# Mutating a nanobody against a bacterial RidA family protein

A serine just past the end of a β-strand marked this site on the target, a bacterial RidA family protein. Two loops of the starting nanobody converged on it, one offering an aromatic ring and the other its backbone.

Target sequence: MAKEQVVSSGAPAPLGPYSQAIKSNGFIFVSGQLAIDPAEGILKSESVHKDTKLILDNISAILEAAGSSLEKTVKFTVYLKNIDDMKFVNEAFEERLPGVKPARSAVAVAALPKNASVEIEAVAEG

Starting nanobody: EVQLVESGGGLVQPGGSLRLSCAASGFTFKNYAMSWVRQAPGKGLEWVATINHDGSTTDYVDSVQGRFTISRDNAKKSLYLQMNSLRAEDTAVYYCARVKVLINNKPVEYDKRGQGTLVTVSS

Modelled complex:
């Protein structure tokens, strides 16, 4: 199946030469999301727990625009400035996706865009 | 309050030109793709053109390709449609619309539309 570019105003506009998501061959590949409020366009830096919840809302908006849902995510990849924050990421996931157990990787990185504390990308079924 | 206000419509002879404007307020204009849609007398809404949030990508319905140009000025929060080589079938009320969802640069959902500006192409 041909690739389809997906854009939703319910998530932050792209800040570079990339798409919010690409739908291809029954899967939706969502670009890494930061805790940016889509209405304000400003990075939120409150707590990793709250930042993760906003990121999941951004991913949800993109997936719904693509005809999918956050619950159909098969893989998340979590990028953290501090690996010790994984417990706060886990709390946010359990609150937002109770009983949904997608594949997941989590790693610490040297830096994230905009000096963010957490970034998450996703792959979901269409 | 989100507002879109169209202007620039009028009566023009076939082959003539018009430039439509849309003034946006109440939202962060530069974050949204925008479209022009039109409604001919007795017809449904027809998509005319779309421009993405930063103006780098445009797309047009086949019947206006090469004759109409969509553009935007994010500093002035304004959307434009330059219409050249106008034809009788271009007669319609033209609406500025804020796009909620694009798939392959085609708008599939809008969340705000203005009240429109009438374009009449007639001898």
């Amino acid at each position: 199946m041909a690739k389809e570019q997906v854009v939703s105003s319910g998530a932050p506009a792209p800040l570079g030469p990339y798409s919010q998501a690409i739908k291809s061959n029954g899967f939706i590949f969502v670009s890494g999301q930061l805790a940016i409020d889509p209405a304000e366009g400003i990075l939120k830096s409150e707590s990793v727990h709250k930042d993760t919840k906003l990121i999941l809302d951004n991913i949800s908006a993109i997936l719904e625009a693509a005809g999918s849902s956050l619950e159909k995510t098969v893989k998340f990849t979590v990028y953290l400035k501090n690996i010790d924050d994984m417990k706060f990421v886990n709390e946010a996931f359990e609150e937002r996706l109770p009983g949904v157990k997608p594949a997941r990787s989590a790693v610490a990185v040297a830096a994230l865009p905009k000096n963010a504390s957490v970034e998450i990308e996703a792959v979901a079924e269409g | 309050e989100v507002q879109l206000v169209e202007s620039g419509g009028g009566l023009v002879q076939p082959g003539g030109s018009l430039r439509l404007s849309c003034a946006a307020s109440g939202f962060t204009f530069k974050n949204y793709a925008m479209s022009w849609v039109r409604q001919a007398p007795g017809k449904g809404l027809e998509w005319v053109a779309t421009i993405n949030h930063d103006g780098s990508t445009t797309d047009y319905v086949d019947s206006v390709q090469g004759r109409f140009t969509i553009s935007r000025d994010n500093a002035k929060k304004s959307l434009y449609l330059q219409m050249n080589s106008l034809r009788a079938e271009d007669t319609a009320v033209y609406y500025c619309a804020r796009v909620k969802v694009l798939i392959n640069n085609k708008p599939v959902e809008y969340d705000k539309r203005g009240q429109g500006t009438l374009v009449t192409v007639s001898s």

Residues are numbered sequentially along each chain, not by an antibody scheme. All structures and binding effects described here were predicted by computation, and none was measured.

The nanobody's CDR3 ran alongside the target's N-terminal strand, with Lys100, Leu102 and Asn104 making main-chain hydrogen bonds to target Ser9, Val7 and Gln5, respectively. Between them, Val101 rested on target Ala65 in a helix, and Ile103 on target Glu4 and Val6. Tyr32 of CDR1 lay against target Ser9, and His53 of CDR2 against target Ala13. A script chose the mutations, applying each to the best design so far.

## Candidate 1: Y32W

Predicted affinity fell with Y32W in CDR1. The tyrosine had leaned on target Ser9, whereas the tryptophan variant could not be placed reliably. The larger ring may have been hard to accommodate in the loop as it then stood, and the starting design was kept.

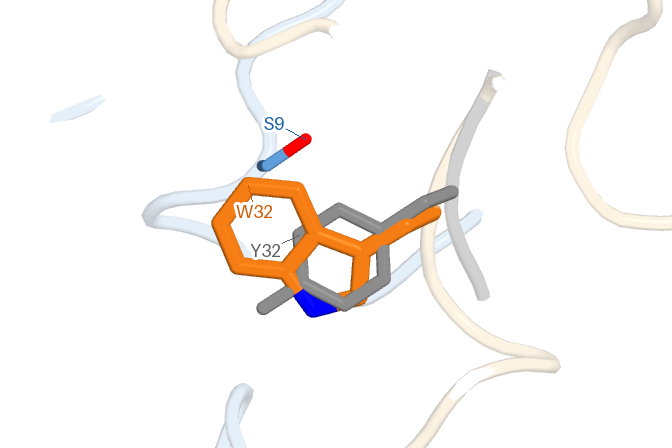
Y32W is shown beside target Ser9, with the old side chain gray, the new one orange and the target blue. These views use one predicted model apiece and draw its polar contacts as dashes; a bond that most other predictions lack is treated as absent in the text.

## Candidate 2: K100R

K100R in CDR3 left predicted affinity about the same and was not adopted. Arginine made the same hydrogen bond to target Ser9 as lysine. That bond joined backbone to backbone, which probably explains why exchanging the basic side chain mattered little.

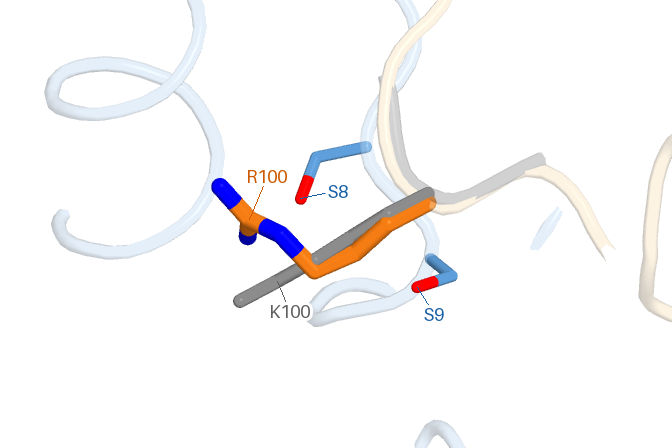
K100R is shown with target Ser8 and Ser9.

## Candidate 3: N52F

The CDR2 mutation N52F was inferior by the score and was dropped. Binder Asn52 had no consistent contact with the target, and with phenylalanine the docking became uncertain. The contacts did not explain the decline.

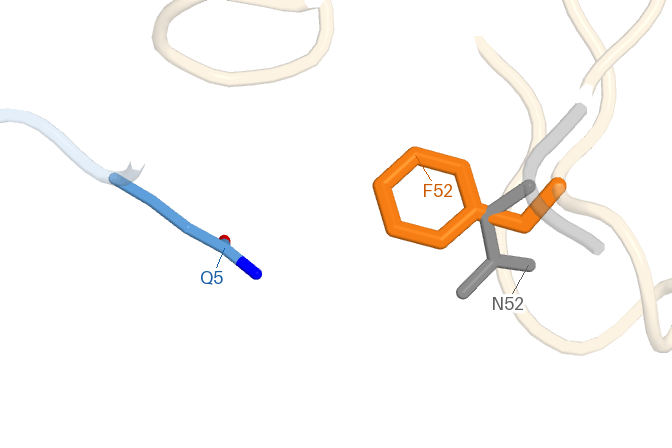
N52F is shown near target Gln5.

## Candidate 4: V99K

V99K, near the start of CDR3, was predicted to diminish binding greatly. Valine had only grazed target Ser9, yet the lysine variant had no dependable binding geometry. A long, positively charged side chain may have disturbed the base of the loop. Valine stayed.

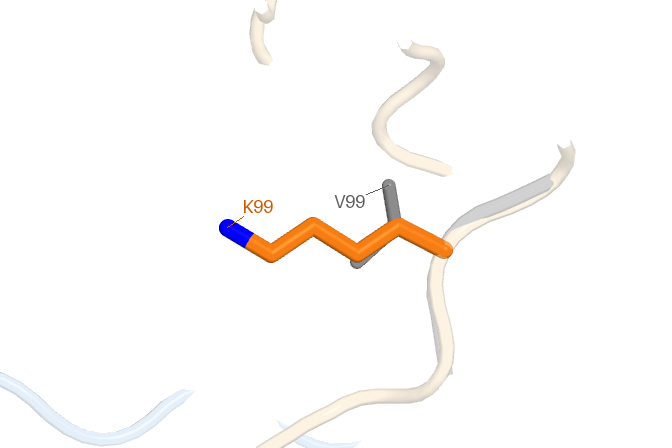
V99K is shown laid onto the earlier design's pose, with no target residue near enough to draw.

## Candidate 5: L102F

With L102F in CDR3, predicted affinity fell sharply. Leucine had both hydrogen-bonded to target Val7 through the backbone and packed against it, a natural aliphatic pairing. The phenylalanine variant could not be positioned with confidence and was discarded, suggesting that shape mattered here as well as hydrophobicity.

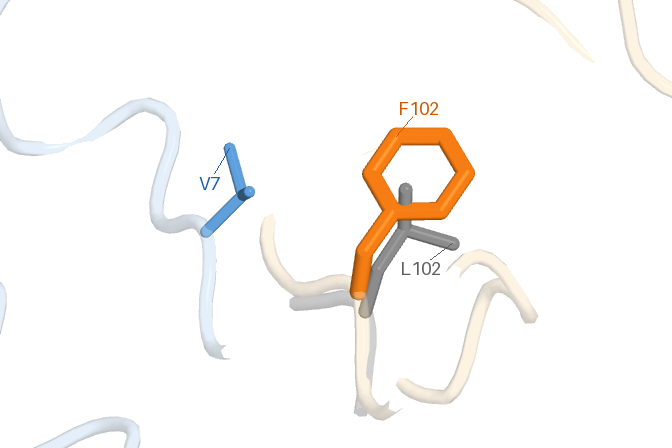
L102F is shown beside target Val7.

## Candidate 6: I103N

I103N, next along CDR3, was far inferior by the score. Isoleucine had lain against target Glu4 and Val6, and no trustworthy arrangement emerged with asparagine. A polar amide was probably a poor substitute for a branched hydrocarbon next to valine, so isoleucine remained.

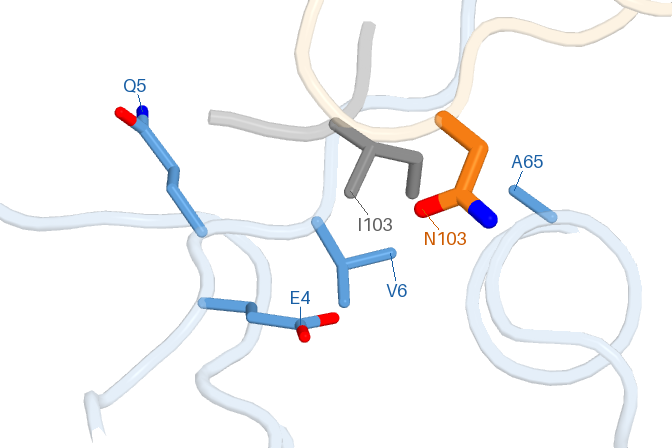
I103N is shown with target Glu4, Gln5, Val6 and Ala65.

## Candidate 7: N104R

Predicted affinity fell steeply with N104R in CDR3. Asparagine had rested against target Glu4 and hydrogen-bonded to the backbone of target Gln5. Arginine might seem a good partner for the glutamate, but the variant's placement was unreliable, and it was set aside. A short polar side chain presumably fitted better so close to the strand.

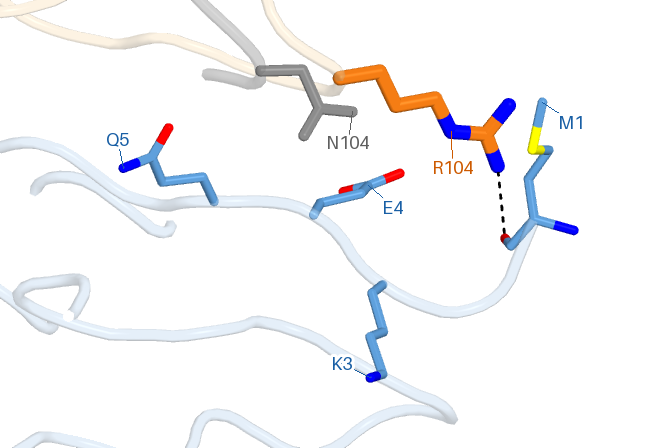
N104R is shown with target Met1, Lys3, Glu4 and Gln5.

## Candidate 8: A33P

A33P in CDR1 was predicted to boost binding and gave a new best design so far. Alanine had made no persistent target contact, and proline merely brushed target Val7. So light a touch hardly explains the gain. Proline restricts the backbone, and may have steadied the loop in a useful shape.

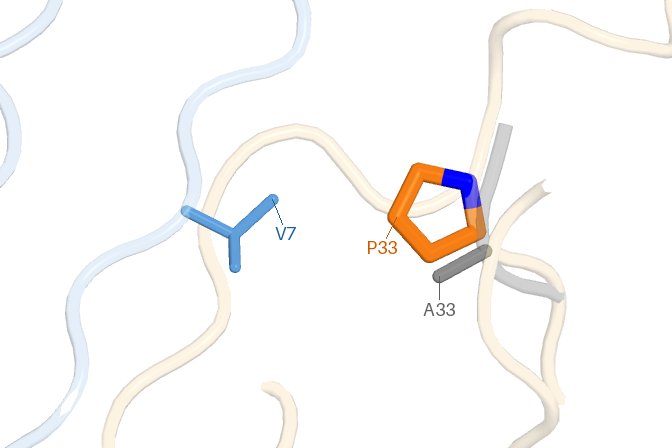
A33P is shown near target Val7.

## Candidate 9: N31F

Predicted affinity rose when N31F was added in CDR1. Asparagine had hydrogen-bonded to the backbone of target Pro38 and Ala39, while phenylalanine lay across Ala39, Glu40 and Gly41 of the same loop. Alanine and glycine leave the main chain accessible to a flat ring, and this packing apparently outweighed the lost hydrogen bonding. Phe31 was carried forward with Pro33.

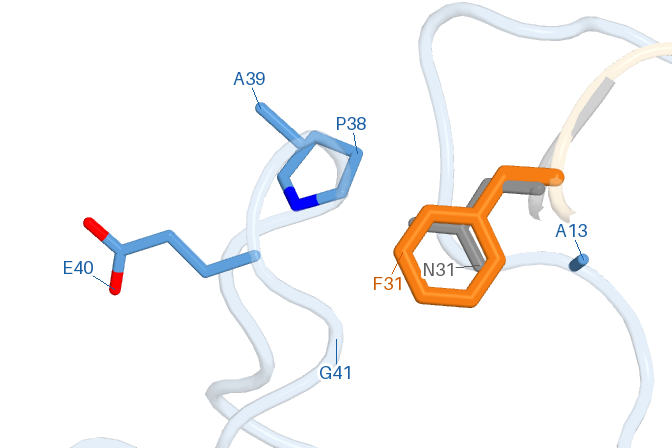
N31F is shown with target Ala13 and Pro38 through Gly41.

## Candidate 10: N52F

On the design carrying Phe31 and Pro33, N52F made no appreciable difference to predicted affinity. Where asparagine had lacked a stable contact, the CDR2 phenylalanine now reached target Gln5 and Val7. The earlier penalty had gone in this background, but the added packing brought no clear benefit, and Asn52 was retained.

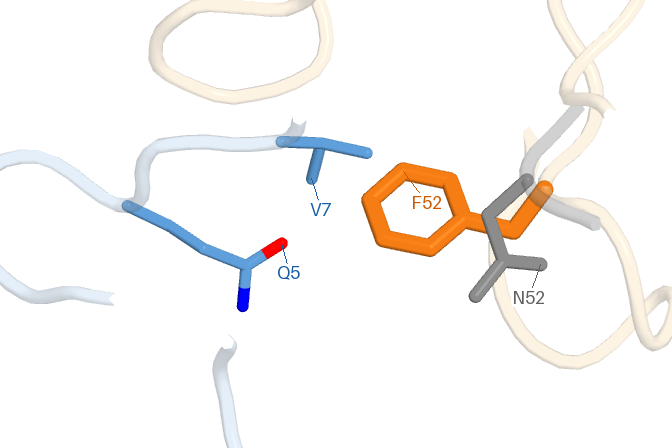
N52F is shown with target Gln5 and Val7.

## Candidate 11: K100R

Repeated in this background, K100R was about level by the score. Binder Lys100 now had an additional hydrogen bond from its backbone to target Ser9, and arginine preserved only the backbone-to-backbone one. The extra bond therefore seemed dispensable. The best design so far was unchanged.

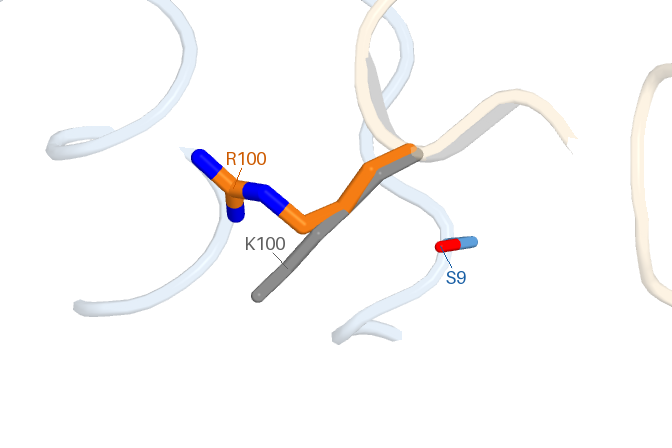
K100R is shown beside target Ser9.

## Candidate 12: N104G

N104G in CDR3 was predicted to diminish binding and was not kept. Glycine preserved the main-chain pairing with target Gln5, but gave up the side-chain hydrogen bond to that backbone and the packing against target Glu4. Elsewhere, binder Phe31 replaced His53 against target Ala13, and binder Lys100 lost its extra bond to target Ser9. The asparagine side chain evidently contributed, although glycine's flexibility may also have hurt.

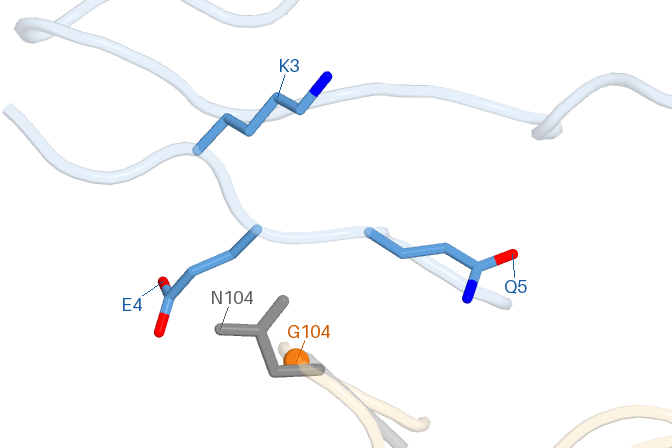
N104G is shown with target Lys3, Glu4 and Gln5.

## Candidate 13: I103W

I103W in CDR3 brought a large fall in predicted affinity. Isoleucine's fit against target Glu4 and Val6 gave way to a complex too uncertain to interpret, and the mutation was rejected. Together with I103N, this suggested a need for a nonpolar side chain of moderate size.

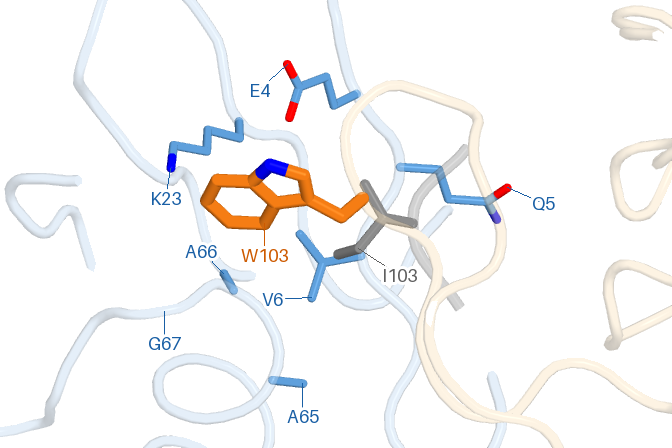
I103W is shown among target residues including Glu4, Val6, Lys23 and Ala65.

## Candidate 14: K100N

Predicted affinity held roughly steady with K100N in CDR3. Asparagine maintained the main-chain pairing with target Ser9, and the additional backbone bond to that serine passed to binder Val99. Neither length nor positive charge seemed necessary at position 100, but with no gain, lysine stayed.

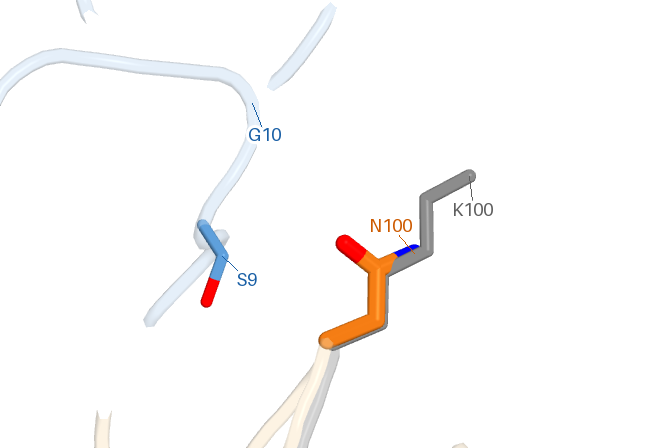
K100N is shown with target Ser9 and Gly10.

## Candidate 15: Y32W

Y32W, now flanked by Phe31 and Pro33, was superior by the score and joined the best design so far. Tryptophan lay against target Ser9 as tyrosine had, while the additional backbone bond to Ser9 shifted from binder Lys100 to Val99. That shift had brought no gain with K100N, so the broader ring was the likelier cause. The same mutation had set back the starting design. Its new neighbors may have oriented it differently, though their separate roles were not tested.

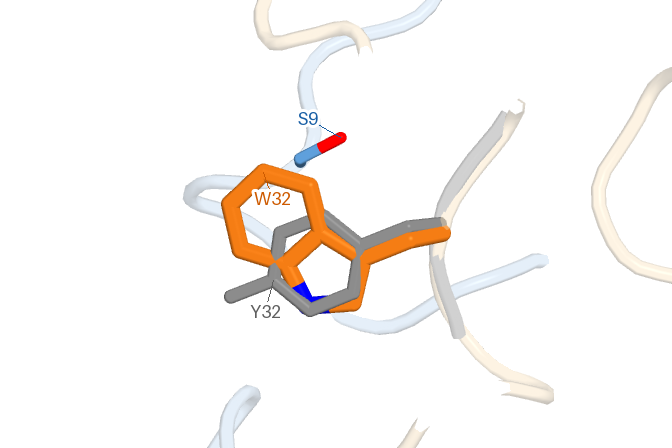
Y32W is shown beside target Ser9.

## Candidate 16: V99D

V99D in CDR3 left predicted binding essentially unchanged and was not carried forward. Aspartate, like valine, hydrogen-bonded to target Ser9 through its backbone. The position could thus accept a charge, and lysine's earlier penalty may have reflected its length, its opposite charge or the different CDR1.

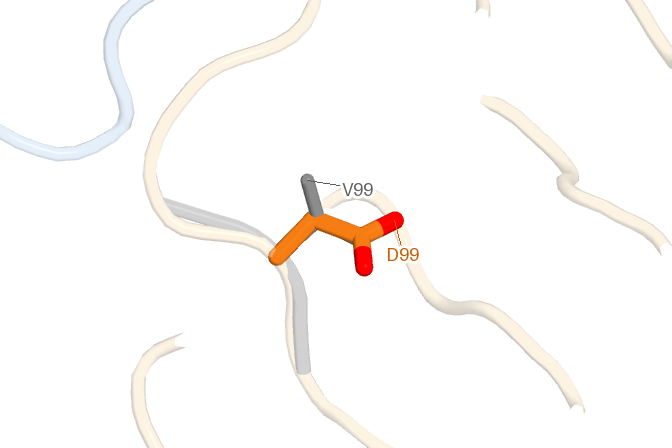
V99D is shown with no target residue close enough to draw.

## Candidate 17: F31R

Predicted affinity fell a long way with F31R in CDR1. In the best design so far, phenylalanine covered target Ala13, Ala39, Glu40 and Gly41. Arginine only skimmed these residues and Pro38, despite the prospect of pairing with Glu40. Binder Lys100 regained its extra bond to target Ser9, which apparently could not compensate for the lost ring packing. Phe31 was retained.

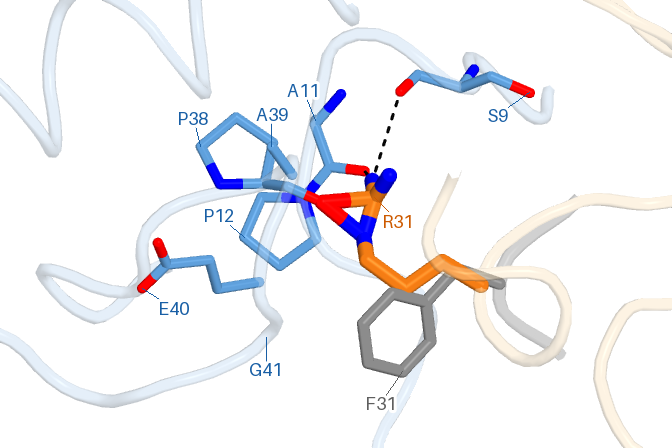
F31R is shown with target Ser9, Ala11, Pro12 and Pro38 through Gly41.

## The design with N31F, Y32W and A33P

The best design overall was candidate 15: EVQLVESGGGLVQPGGSLRLSCAASGFTFKFWPMSWVRQAPGKGLEWVATINHDGSTTDYVDSVQGRFTISRDNAKKSLYLQMNSLRAEDTAVYYCARVKVLINNKPVEYDKRGQGTLVTVSS

It was far superior to the start by the score, although its predicted interface was only moderately confident. All three retained mutations lay in CDR1, and CDR3 kept its original pairing with the target strand. In the final model, binder Thr28 also hydrogen-bonded to the backbone of target Ala39, while binder His53 lay against target Ala13 and Pro14 and hydrogen-bonded to the Pro14 backbone.

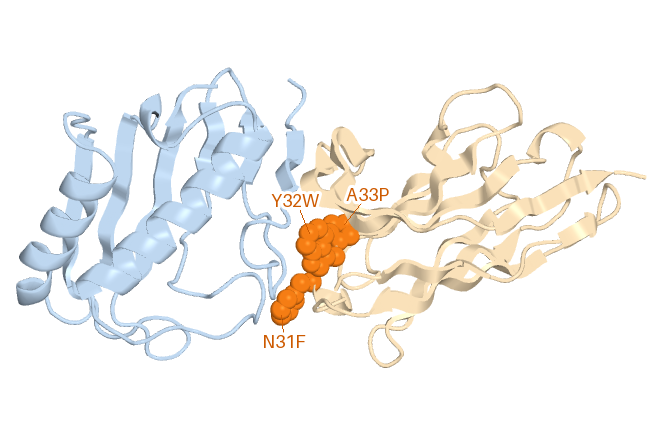
The final complex is shown with the target pale blue, the binder pale orange and the side chains that differ from the start as orange spheres.

## What this target wants from a binder

The predictions favored a CDR3 whose backbone paired with target Gln5, Val7 and Ser9. Along it they preferred medium-sized aliphatic side chains, Leu102 against target Val7 and Ile103 against target Glu4 and Val6, followed by the short amide of Asn104 at the target's Gln5 backbone. Binder position 100 worked through its main chain and accepted lysine, arginine or asparagine.

In CDR1, they favored an aromatic ring at 31 over the target's Ala39 to Gly41 loop, proline at 33 and, with those two present, tryptophan at 32 against target Ser9.

They argued against aromatic bulk at binder positions 102 and 103, a polar amide at 103, glycine at 104, lysine at 99, and arginine at 31 or 104, even with a target glutamate nearby. Phenylalanine at 52 was neutral at best. Overall, predicted binding appeared to depend on backbone pairing and closely fitted packing more than on complementary charge.